Minibinder design against a Xanthomonadaceae cytochrome c domain protein

The target is a cytochrome c domain-containing protein from Xanthomonadaceae, and the sequence used may be just one domain of it. The binder is an 88-residue minibinder. Every structure and outcome described here is computed rather than measured.

Target sequence: MSRPIRTLNYSIFLLALLALAGCQSESGKPAAAVAAAAVATSHSDLLARGEYLIRTTGCNDCHTVGYAESQGTLPKDQWLKGSPLGYNGPWGTTYAPNLRLRLHEMTEVQWLEFSANLRTRPIMPDFAVRAMTEEDRRAIFRFVQSLGPAGEQAPAYLPPGQTPPAPYFGLILPPPPTEASPPEKAVASAPGP

Starting binder: GRYRIRVDLDRDGRRSRFDFFKDDNRVGADDDYRVVYERDRGFHRIRRYNSRDDRLIFARSFSDFLFSFRRFTLIISDDGSVRVEVRR

Predicted structure:
Amino acid sequence: MSRPIRTLNYSIFLLALLALAGCQSESGKPAAAVAAAAVATSHSDLLARGEYLIRTTGCNDCHTVGYAESQGTLPKDQWLKGSPLGYNGPWGTTYAPNLRLRLHEMTEVQWLEFSANLRTRPIMPDFAVRAMTEEDRRAIFRFVQSLGPAGEQAPAYLPPGQTPPAPYFGLILPPPPTEASPPEKAVASAPGP
Amino acid sequence: GRYRIRVDLDRDGRRSRFDFFKDDNRVGADDDYRVVYERDRGFHRIRRYNSRDDRLIFARSFSDFLFSFRRFTLIISDDGSVRVEVRR
């Protein structure tokens, strides 16, 4: 009984506001609210936003050991400490850095400039970080700072031609198109699905 | 031993062919362990299970950014390394 009454009150209020067309011409109200939000986001709102961004943009997948394997259930004290899993390919071998140590060594102003111009080797999608708004990059910084420093530095980059320590992920590309590859030998077909 | 999964995805990824090899021999479903490969929500996911008790031995996840090819071989080593050999 109480739920239908509350639902009807909500709907009636929305219709009543639409019927007052003269008051709906407050053209500055939505724009002013957006501008105010852009200027005055609170520290607690930034922490919540930063956690959301870390959970949803894949930072933990590479920067937190075991995160993807646990299906995202690791506690926050384990987050973003970097990984010893090498990503090997034509670029050499890259490692996801310990963000809790790296961001701890920066001011927020330094992070905002650094992240706006981020250029890395594969596999880090630096273009995705550059596409974030300044407020989202600030939110990430505030959240990671709130976790505090932990763990050790990830291994250093290895140039092409060096075999990384196991375990590692490797990407092997076919030869350039200018050289013909031998035809792949026939393989027995698996039974269909 | 070395485990290989030859993957051929169809154009939309719904009809895929998988050929399983251990030490270059084609293998069936009665291996000492079970390897599952799936492509889900922009990720390649590999899980290895013990065949007797279905305990998860390890899992690896990689984004489509790292590779989105339709023809490749996953090479899974005993040391937990995963190599992706792209085929044309």
């Amino acid at each position: 009984m109480s739920r239908p009454i509350r639902t009807l009150n909500y709907s009636i209020f929305l219709l009543a506001l639409l019927a007052l067309a003269g008051c709906q011409s407050e053209s500055g109200k939505p724009a002013a609210a957006v501008a105010a939000a852009a200027v005055a986001t609170s520290h607690s709102d930034l922490l919540a936003r930063g956690e959301y961004l870390i959970r949803t943009t894949g930072c933990n997948d590479c920067h937190t050991v075991g995160y993807a394997e646990s299906q995202g259930t690791l506690p926050k004290d384990q987050w973003l400490k970097g990984s010893p899993l090498g990503y090997n390919g034509p670029w050499g071998t890259t490692y996801a850095p310990n963000l809790r140590l790296r961001l701890h060594e920066m001011t927020e102003v330094q992070w905002l400039e650094f992240s706006a111009n981020l250029r890395t080797r594969p596999i880090m999608p630096d273009f995705a970080v550059r596409a974030m708004t300044e407020e989202d990059r600030r939110a990430i910084f505030r959240f990671v700072q709130s976790l505090g420093p932990a763990g050790e530095q990830a291994p250093a980059y290895l140039p092409p031609g060096q075999t990384p320590p196991a375990p590692y992920f490797g990407l092997i590309l076919p030869p350039p198109p200018t050289e013909a590859s031998p035809p792949e030998k026939a393989v027995a077909s698996a039974p269909g699905p | 031993g070395r485990y290989r999964i030859r993957v051929d995805l169809d154009r939309d990824g719904r009809r895929s062919r998988f050929d399983f090899f251990k030490d270059d021999n084609r293998v069936g479903a009665d291996d000492d362990y079970r390897v599952v490969y799936e492509r889900d929500r922009g990720f390649h996911r590999i899980r290895r299970y013990n065949s007797r008790d279905d305990r998860l031995i390890f899992a690896r996840s990689f984004s489509d950014f790292l590779f989105s090819f339709r023809r490749f071989t996953l090479i899974i080593s005993d040391d937990g390394s995963v190599r992706v050999e792209v085929r044309r």

The site includes a target strand, Tyr168 to Ile172, that pairs with binder strand 7 through backbone hydrogen bonds. In the starting model, binder loop residues Phe65 and Leu66 rest against target Phe127 and Ile123, Phe43 touches target Asp61, and Arg60 forms a salt bridge with target Glu69. Residues not marked as the target's belong to the binder. Each candidate is made from the running best and compared with it.

Candidate 1. As a result of R2D, predicted affinity increases. Position 2 lies in a loop and has no steady target contact as either arginine or aspartate. Elsewhere, Phe69 loses touch with target Leu173. The substitution reverses a charge, but the contacts do not explain the gain. R2D is carried forward.

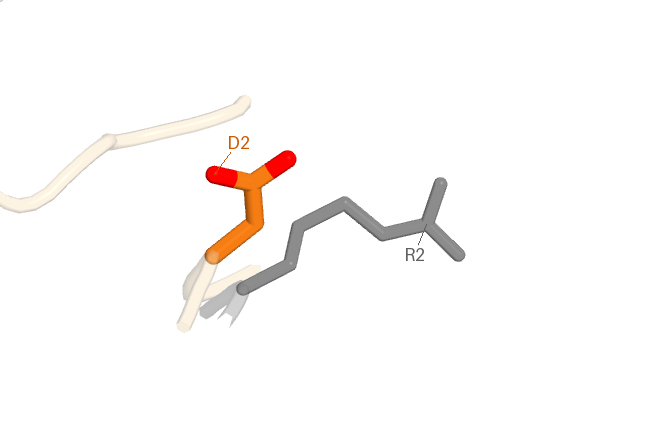
Close-up of R2D, with the old side chain gray and the new one orange; target residues, blue in these close-ups, are too distant to appear here. Here and below, any dashes link polar atoms that lie close in one sampled model; a bond that most other predictions lack is treated as absent in the text.

Candidate 2. With F67G+R83M, the binder may well bind the target far less avidly, according to the prediction. Loop residue Phe67 lies against target Leu171, a contact that glycine loses. Phe65 leaves target Pro125 and Phe127 for Leu171. On strand 7, Met83 keeps the arginine's contacts with target Tyr168, Gly170 and Ile172. The missing ring is the likelier cause, though the two substitutions are not separated.

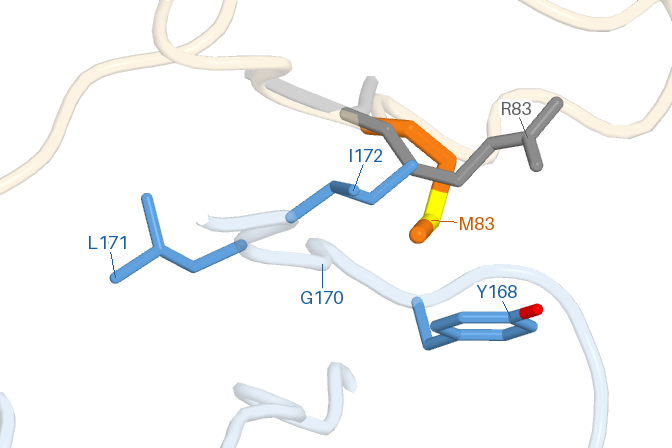
Close-up of R83M with target Tyr168, Gly170, Leu171 and Ile172.

Candidate 3. Following S61F, the modelled complex shows impaired binding. Ser61 on strand 5 touches target Asp61, whereas phenylalanine meets target Ile123 in a shifted pose. The salt bridge from Arg60 to target Glu69 breaks, and Phe65 again trades target Pro125 and Phe127 for Leu171. The new hydrophobic contact apparently fails to pay for the rearrangement.

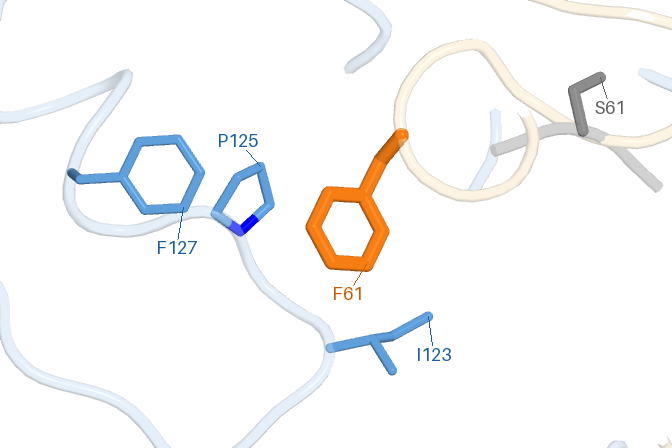
Close-up of S61F, the old binder laid onto the new pose, with target Ile123, Pro125 and Phe127.

Candidate 4. The predicted interface after E85D is plausibly about as stable as before. Both acids contact target Ile172 from strand 7, so the shorter chain seems sufficient. Phe69 and Arg87 pick up target Leu173, and Arg87 also reaches Ile172, while Val86 loses target Pro174. The running best keeps Glu85.

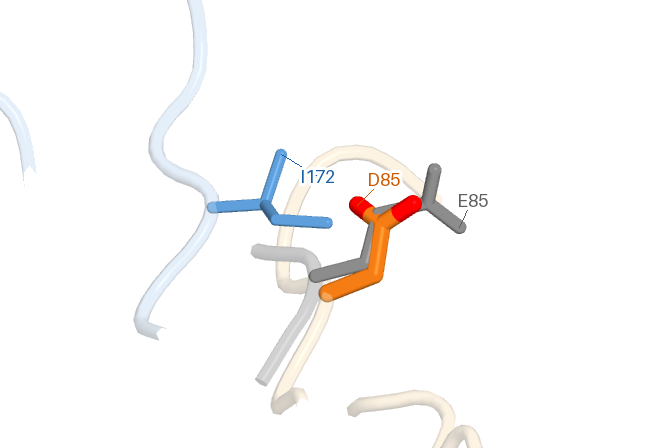
Close-up of E85D with target Ile172.

Candidate 5. The computed verdict on F67H is reduced binding. Histidine, smaller and more polar than phenylalanine, does not hold the contact with target Leu171. The pose shifts: Phe65 moves from target Pro125 and Phe127 to Leu171, Phe43 gains target Ala68, and the Arg60 salt bridge is lost. Together with the glycine variant, this suggests that position 67 needs a sizeable hydrophobic group to seat the loop.

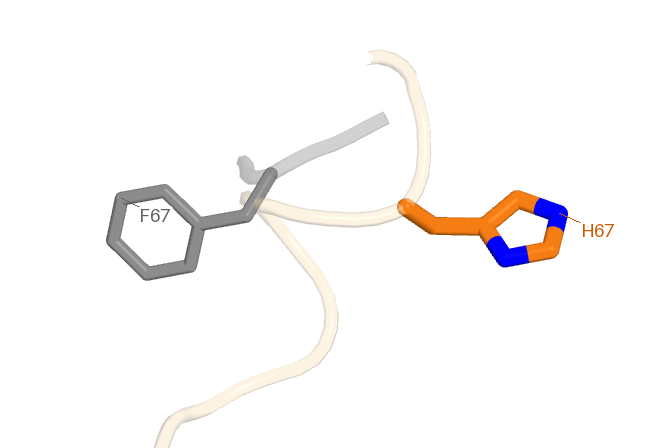
Close-up of F67H, the old binder laid onto the new pose, with no target residue near enough to draw.

Candidate 6. What L56S+D79Y produces, where the target is concerned, is much weaker predicted binding. In the running best, these two loop residues touch target Glu69 and Ala166, respectively. The variant cannot be placed reliably on the target, so neither the loss of leucine's bulk nor the added tyrosine ring can be singled out.

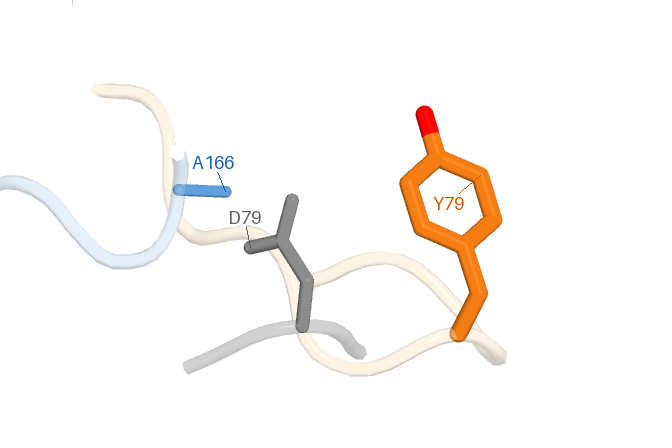
Close-up of D79Y, the variant laid onto the earlier design's pose, with target Ala166.

Candidate 7. As a result of S63Y+F65Y, expected affinity decreases. Ser63 on strand 5 only grazes target Ile123, while tyrosine reaches target Asp61, Cys62 and Ile123. Tyr65 keeps target Pro125 but loses Phe127. In the shifted pose, Phe43 gains target Ala68, Leu66 gains target Leu171, and the Arg60 salt bridge breaks. Either the bulk at 63 or the new hydroxyl at 65 could be responsible.

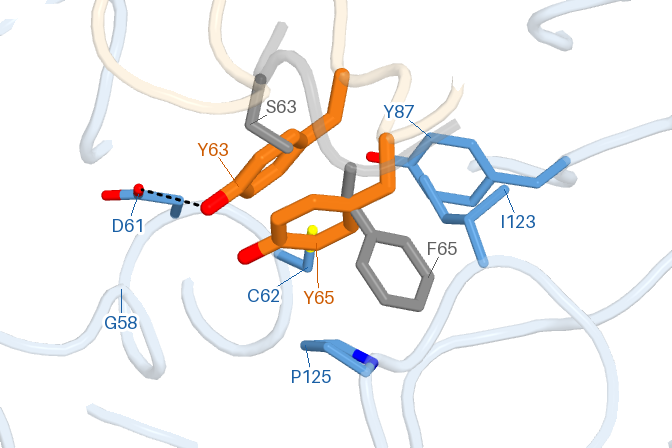
Close-up of S63Y+F65Y, the old binder laid onto the new pose, with target Gly58, Asp61, Cys62, Tyr87, Ile123 and Pro125.

Candidate 8. With L56F+F58E, the binder is predicted to bind the target far less avidly. Leu56 rests against target Glu69, which Phe58 on strand 5 just brushes. A glutamate at 58 might repel that acid, but the variant yields no trustworthy pose in which to check. Both candidates that replace Leu56 fare very poorly, although each carries a second substitution.

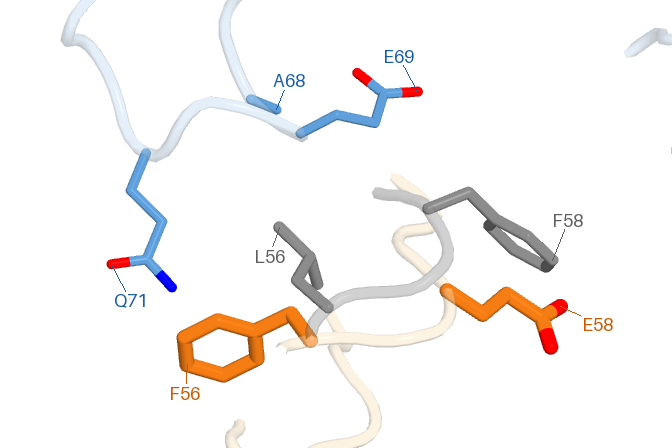
Close-up of L56F+F58E, the variant laid onto the earlier design's pose, with target Ala68, Glu69 and Gln71.

Candidate 9. Following V7I+S81T, the modelled complex shows improved binding. Position 7, on strand 1, has no steady target contact before or after. Thr81, like serine, lies against target Tyr168 and hydrogen-bonds to its backbone. The pose shifts, and the backbone of Ala59 gains a hydrogen bond to target Glu69. Threonine's preference for strands may steady strand 7, or isoleucine may fill out the binder's fold. Both substitutions are carried forward.

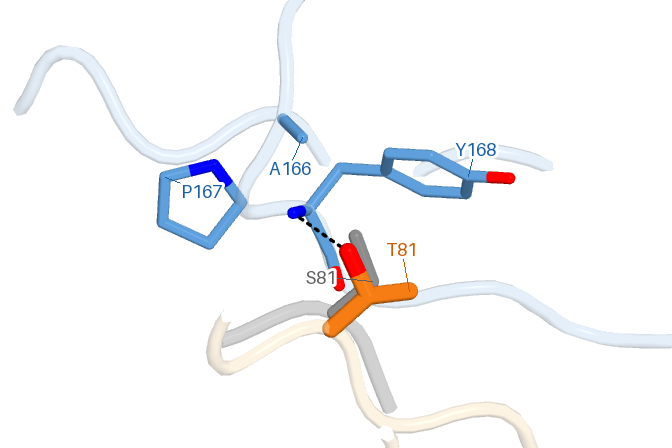
Close-up of S81T, the old binder laid onto the new pose, with target Ala166, Pro167 and Tyr168.

Candidate 10. The predicted interface after F65S+L66M is plausibly less stable. Phe65 covers target Pro122, Pro125 and Phe127, of which serine retains only Phe127. Met66 keeps leucine's contact with target Pro122 and adds Ile123, while the Ala59 hydrogen bond disappears. A small polar residue at 65 probably leaves this nonpolar patch poorly covered.

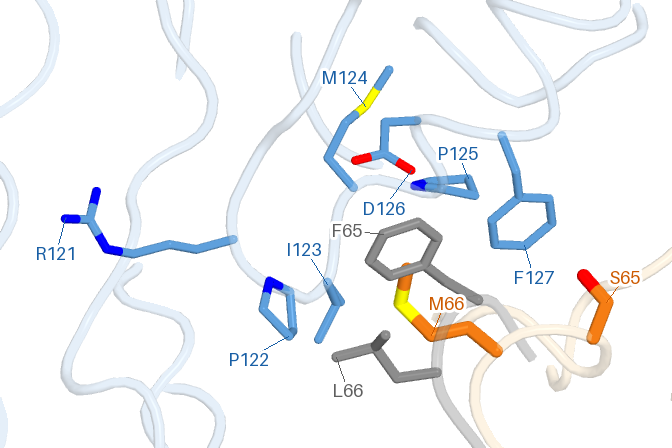
Close-up of F65S+L66M with the target loop from Arg121 to Phe127.

Candidate 11. The computed verdict on L66M alone is essentially unchanged binding. Methionine, similarly hydrophobic, touches target Pro122 as leucine does. The Ala59 hydrogen bond and the contact between Phe65 and target Pro125 both lapse at no evident cost. This points to F65S as the damaging substitution in candidate 10. The running best keeps Leu66.

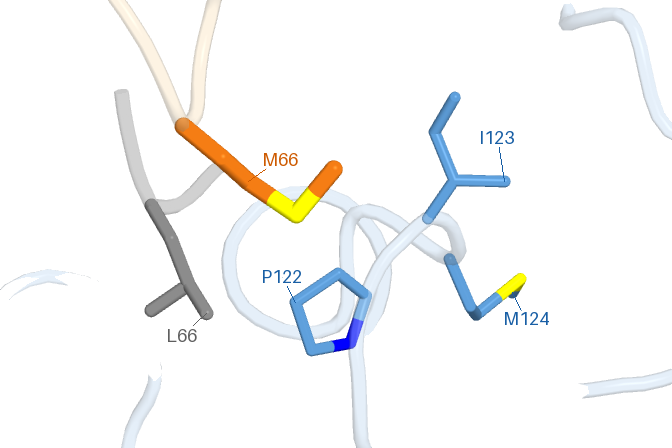
Close-up of L66M with target Pro122, Ile123 and Met124.

Candidate 12. What V86W produces is weaker predicted binding to the target. Tryptophan preserves strand 7's backbone pairing with target Ile172 and the contact with Leu173, but loses Pro174. Compact, branched valine seems to fit this end of the paired strands better than a broad ring.

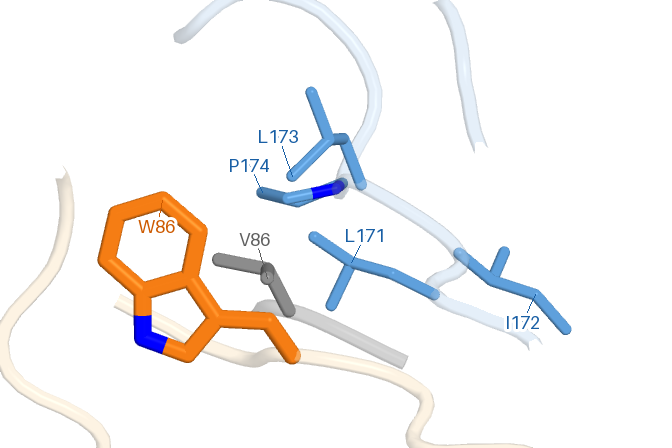
Close-up of V86W with target Leu171, Ile172, Leu173 and Pro174.

Candidate 13. As a result of A59R+S63P, predicted affinity increases. Both positions are on strand 5. Ala59 touches target Ala68 and hydrogen-bonds to Glu69, whereas Arg59 has no steady partner. Position 63 exchanges target Pro125 for Tyr87, Ile123 and Phe169. The pose shifts, bringing Phe65 onto target Trp91 and Phe169, and Arg41 replaces Arg45 in a salt bridge with target Asp61. Leu56 loses target Glu69, and Arg60 loses target Leu85. Rigid, nonpolar proline may settle the adjoining loop against the aromatic residues, but neither substitution is tested alone. Both are carried forward.

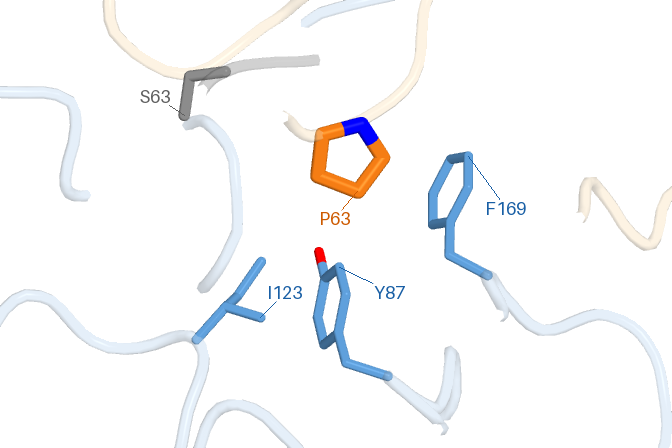
Close-up of S63P, the old binder laid onto the new pose, with target Tyr87, Ile123 and Phe169.

Candidate 14. With F65L, the binder is expected to bind the target far less avidly. Phe65 now nestles among target Trp91, Ile123, Phe169, Gly170 and Leu171, and leucine keeps only Ile123 and Leu171. Phe67 also loses target Leu173, while Arg88 gains target Pro177. Hydrophobicity alone appears insufficient here, since reaching the target's aromatic residues seems to take a flat ring.

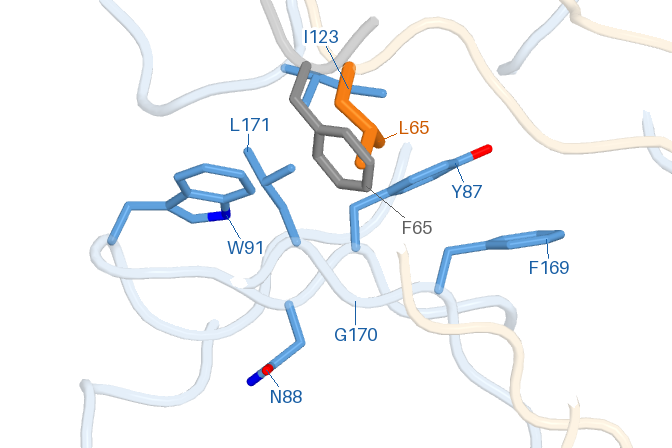
Close-up of F65L with target Tyr87, Asn88, Trp91, Ile123, Phe169, Gly170 and Leu171.

Candidate 15. Following R41Q, the modelled complex shows impaired binding. Loop residue Arg41 forms the salt bridge with target Asp61, hydrogen-bonds to the backbone of Thr56 and lies against Gly58. Glutamine, shorter and neutral, gives these up and touches only target Thr57. Phe67 again loses target Leu173. Both the charge and the reach of arginine probably matter.

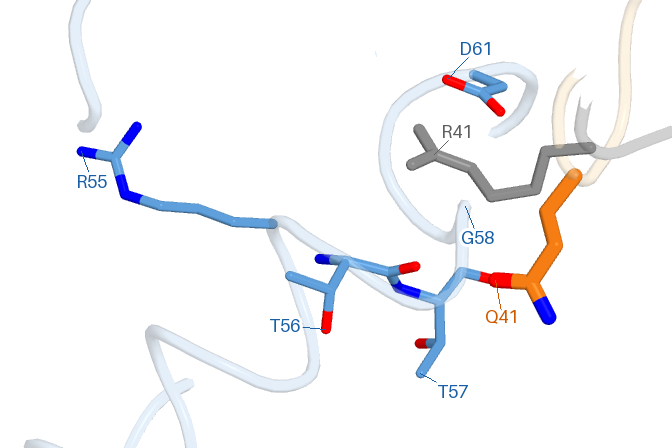
Close-up of R41Q with target Arg55, Thr56, Thr57, Gly58 and Asp61.

Candidate 16. The predicted interface after F43L is plausibly much less stable. Phe43 on strand 4 rests on target Asp61 and Cys62, while leucine contacts target Ala68 instead. Phe67 loses target Leu173, which Phe69 picks up, and Arg88 gains target Pro177. The ring's broad face likely covers this helical surface in a way that leucine cannot.

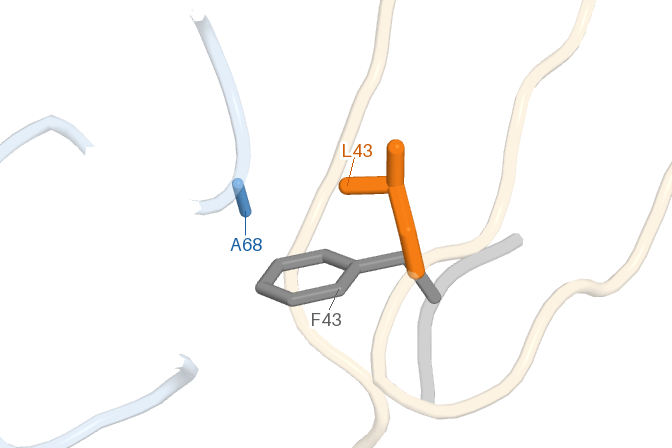
Close-up of F43L, the old binder laid onto the new pose, with target Ala68.

The best design overall is candidate 13, which carries R2D+V7I+A59R+S63P+S81T. It is predicted to bind far better than the starting binder, and its interface is modelled with confidence.

Final binder: GDYRIRIDLDRDGRRSRFDFFKDDNRVGADDDYRVVYERDRGFHRIRRYNSRDDRLIFRRSFPDFLFSFRRFTLIISDDGTVRVEVRR

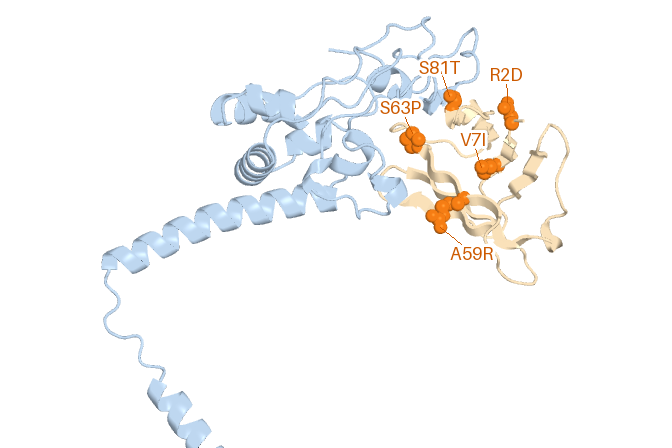
The whole final complex, with the target pale blue, the binder pale orange and the side chains that differ from the start as orange spheres.

Against this target, the predictions favor a paired strand, a hydrophobic loop and a contact with the helical surface around target Asp61. Val82, Val84 and Val86 pair with the backbone of target Tyr168, Gly170 and Ile172, and Thr81 adds a hydrogen bond. Pro63 and Phe65 occupy the aromatic patch formed by target Tyr87, Trp91 and Phe169, with Leu66 on target Ile123, Pro125 and Phe127, and Phe67 on target Leu171 and Leu173. At target Asp61, the models prefer a long, positive side chain at 41 and an aromatic ring at 43.

The predictions disfavor replacing the phenylalanines at 43, 65 and 67 with smaller or more polar residues, removing the charge at 41, and putting large rings at 61 or 86. Conservative substitutions at 66 and 85 are tolerated in the earlier poses. Contacts with target Glu69 appear dispensable, since the best design does without them.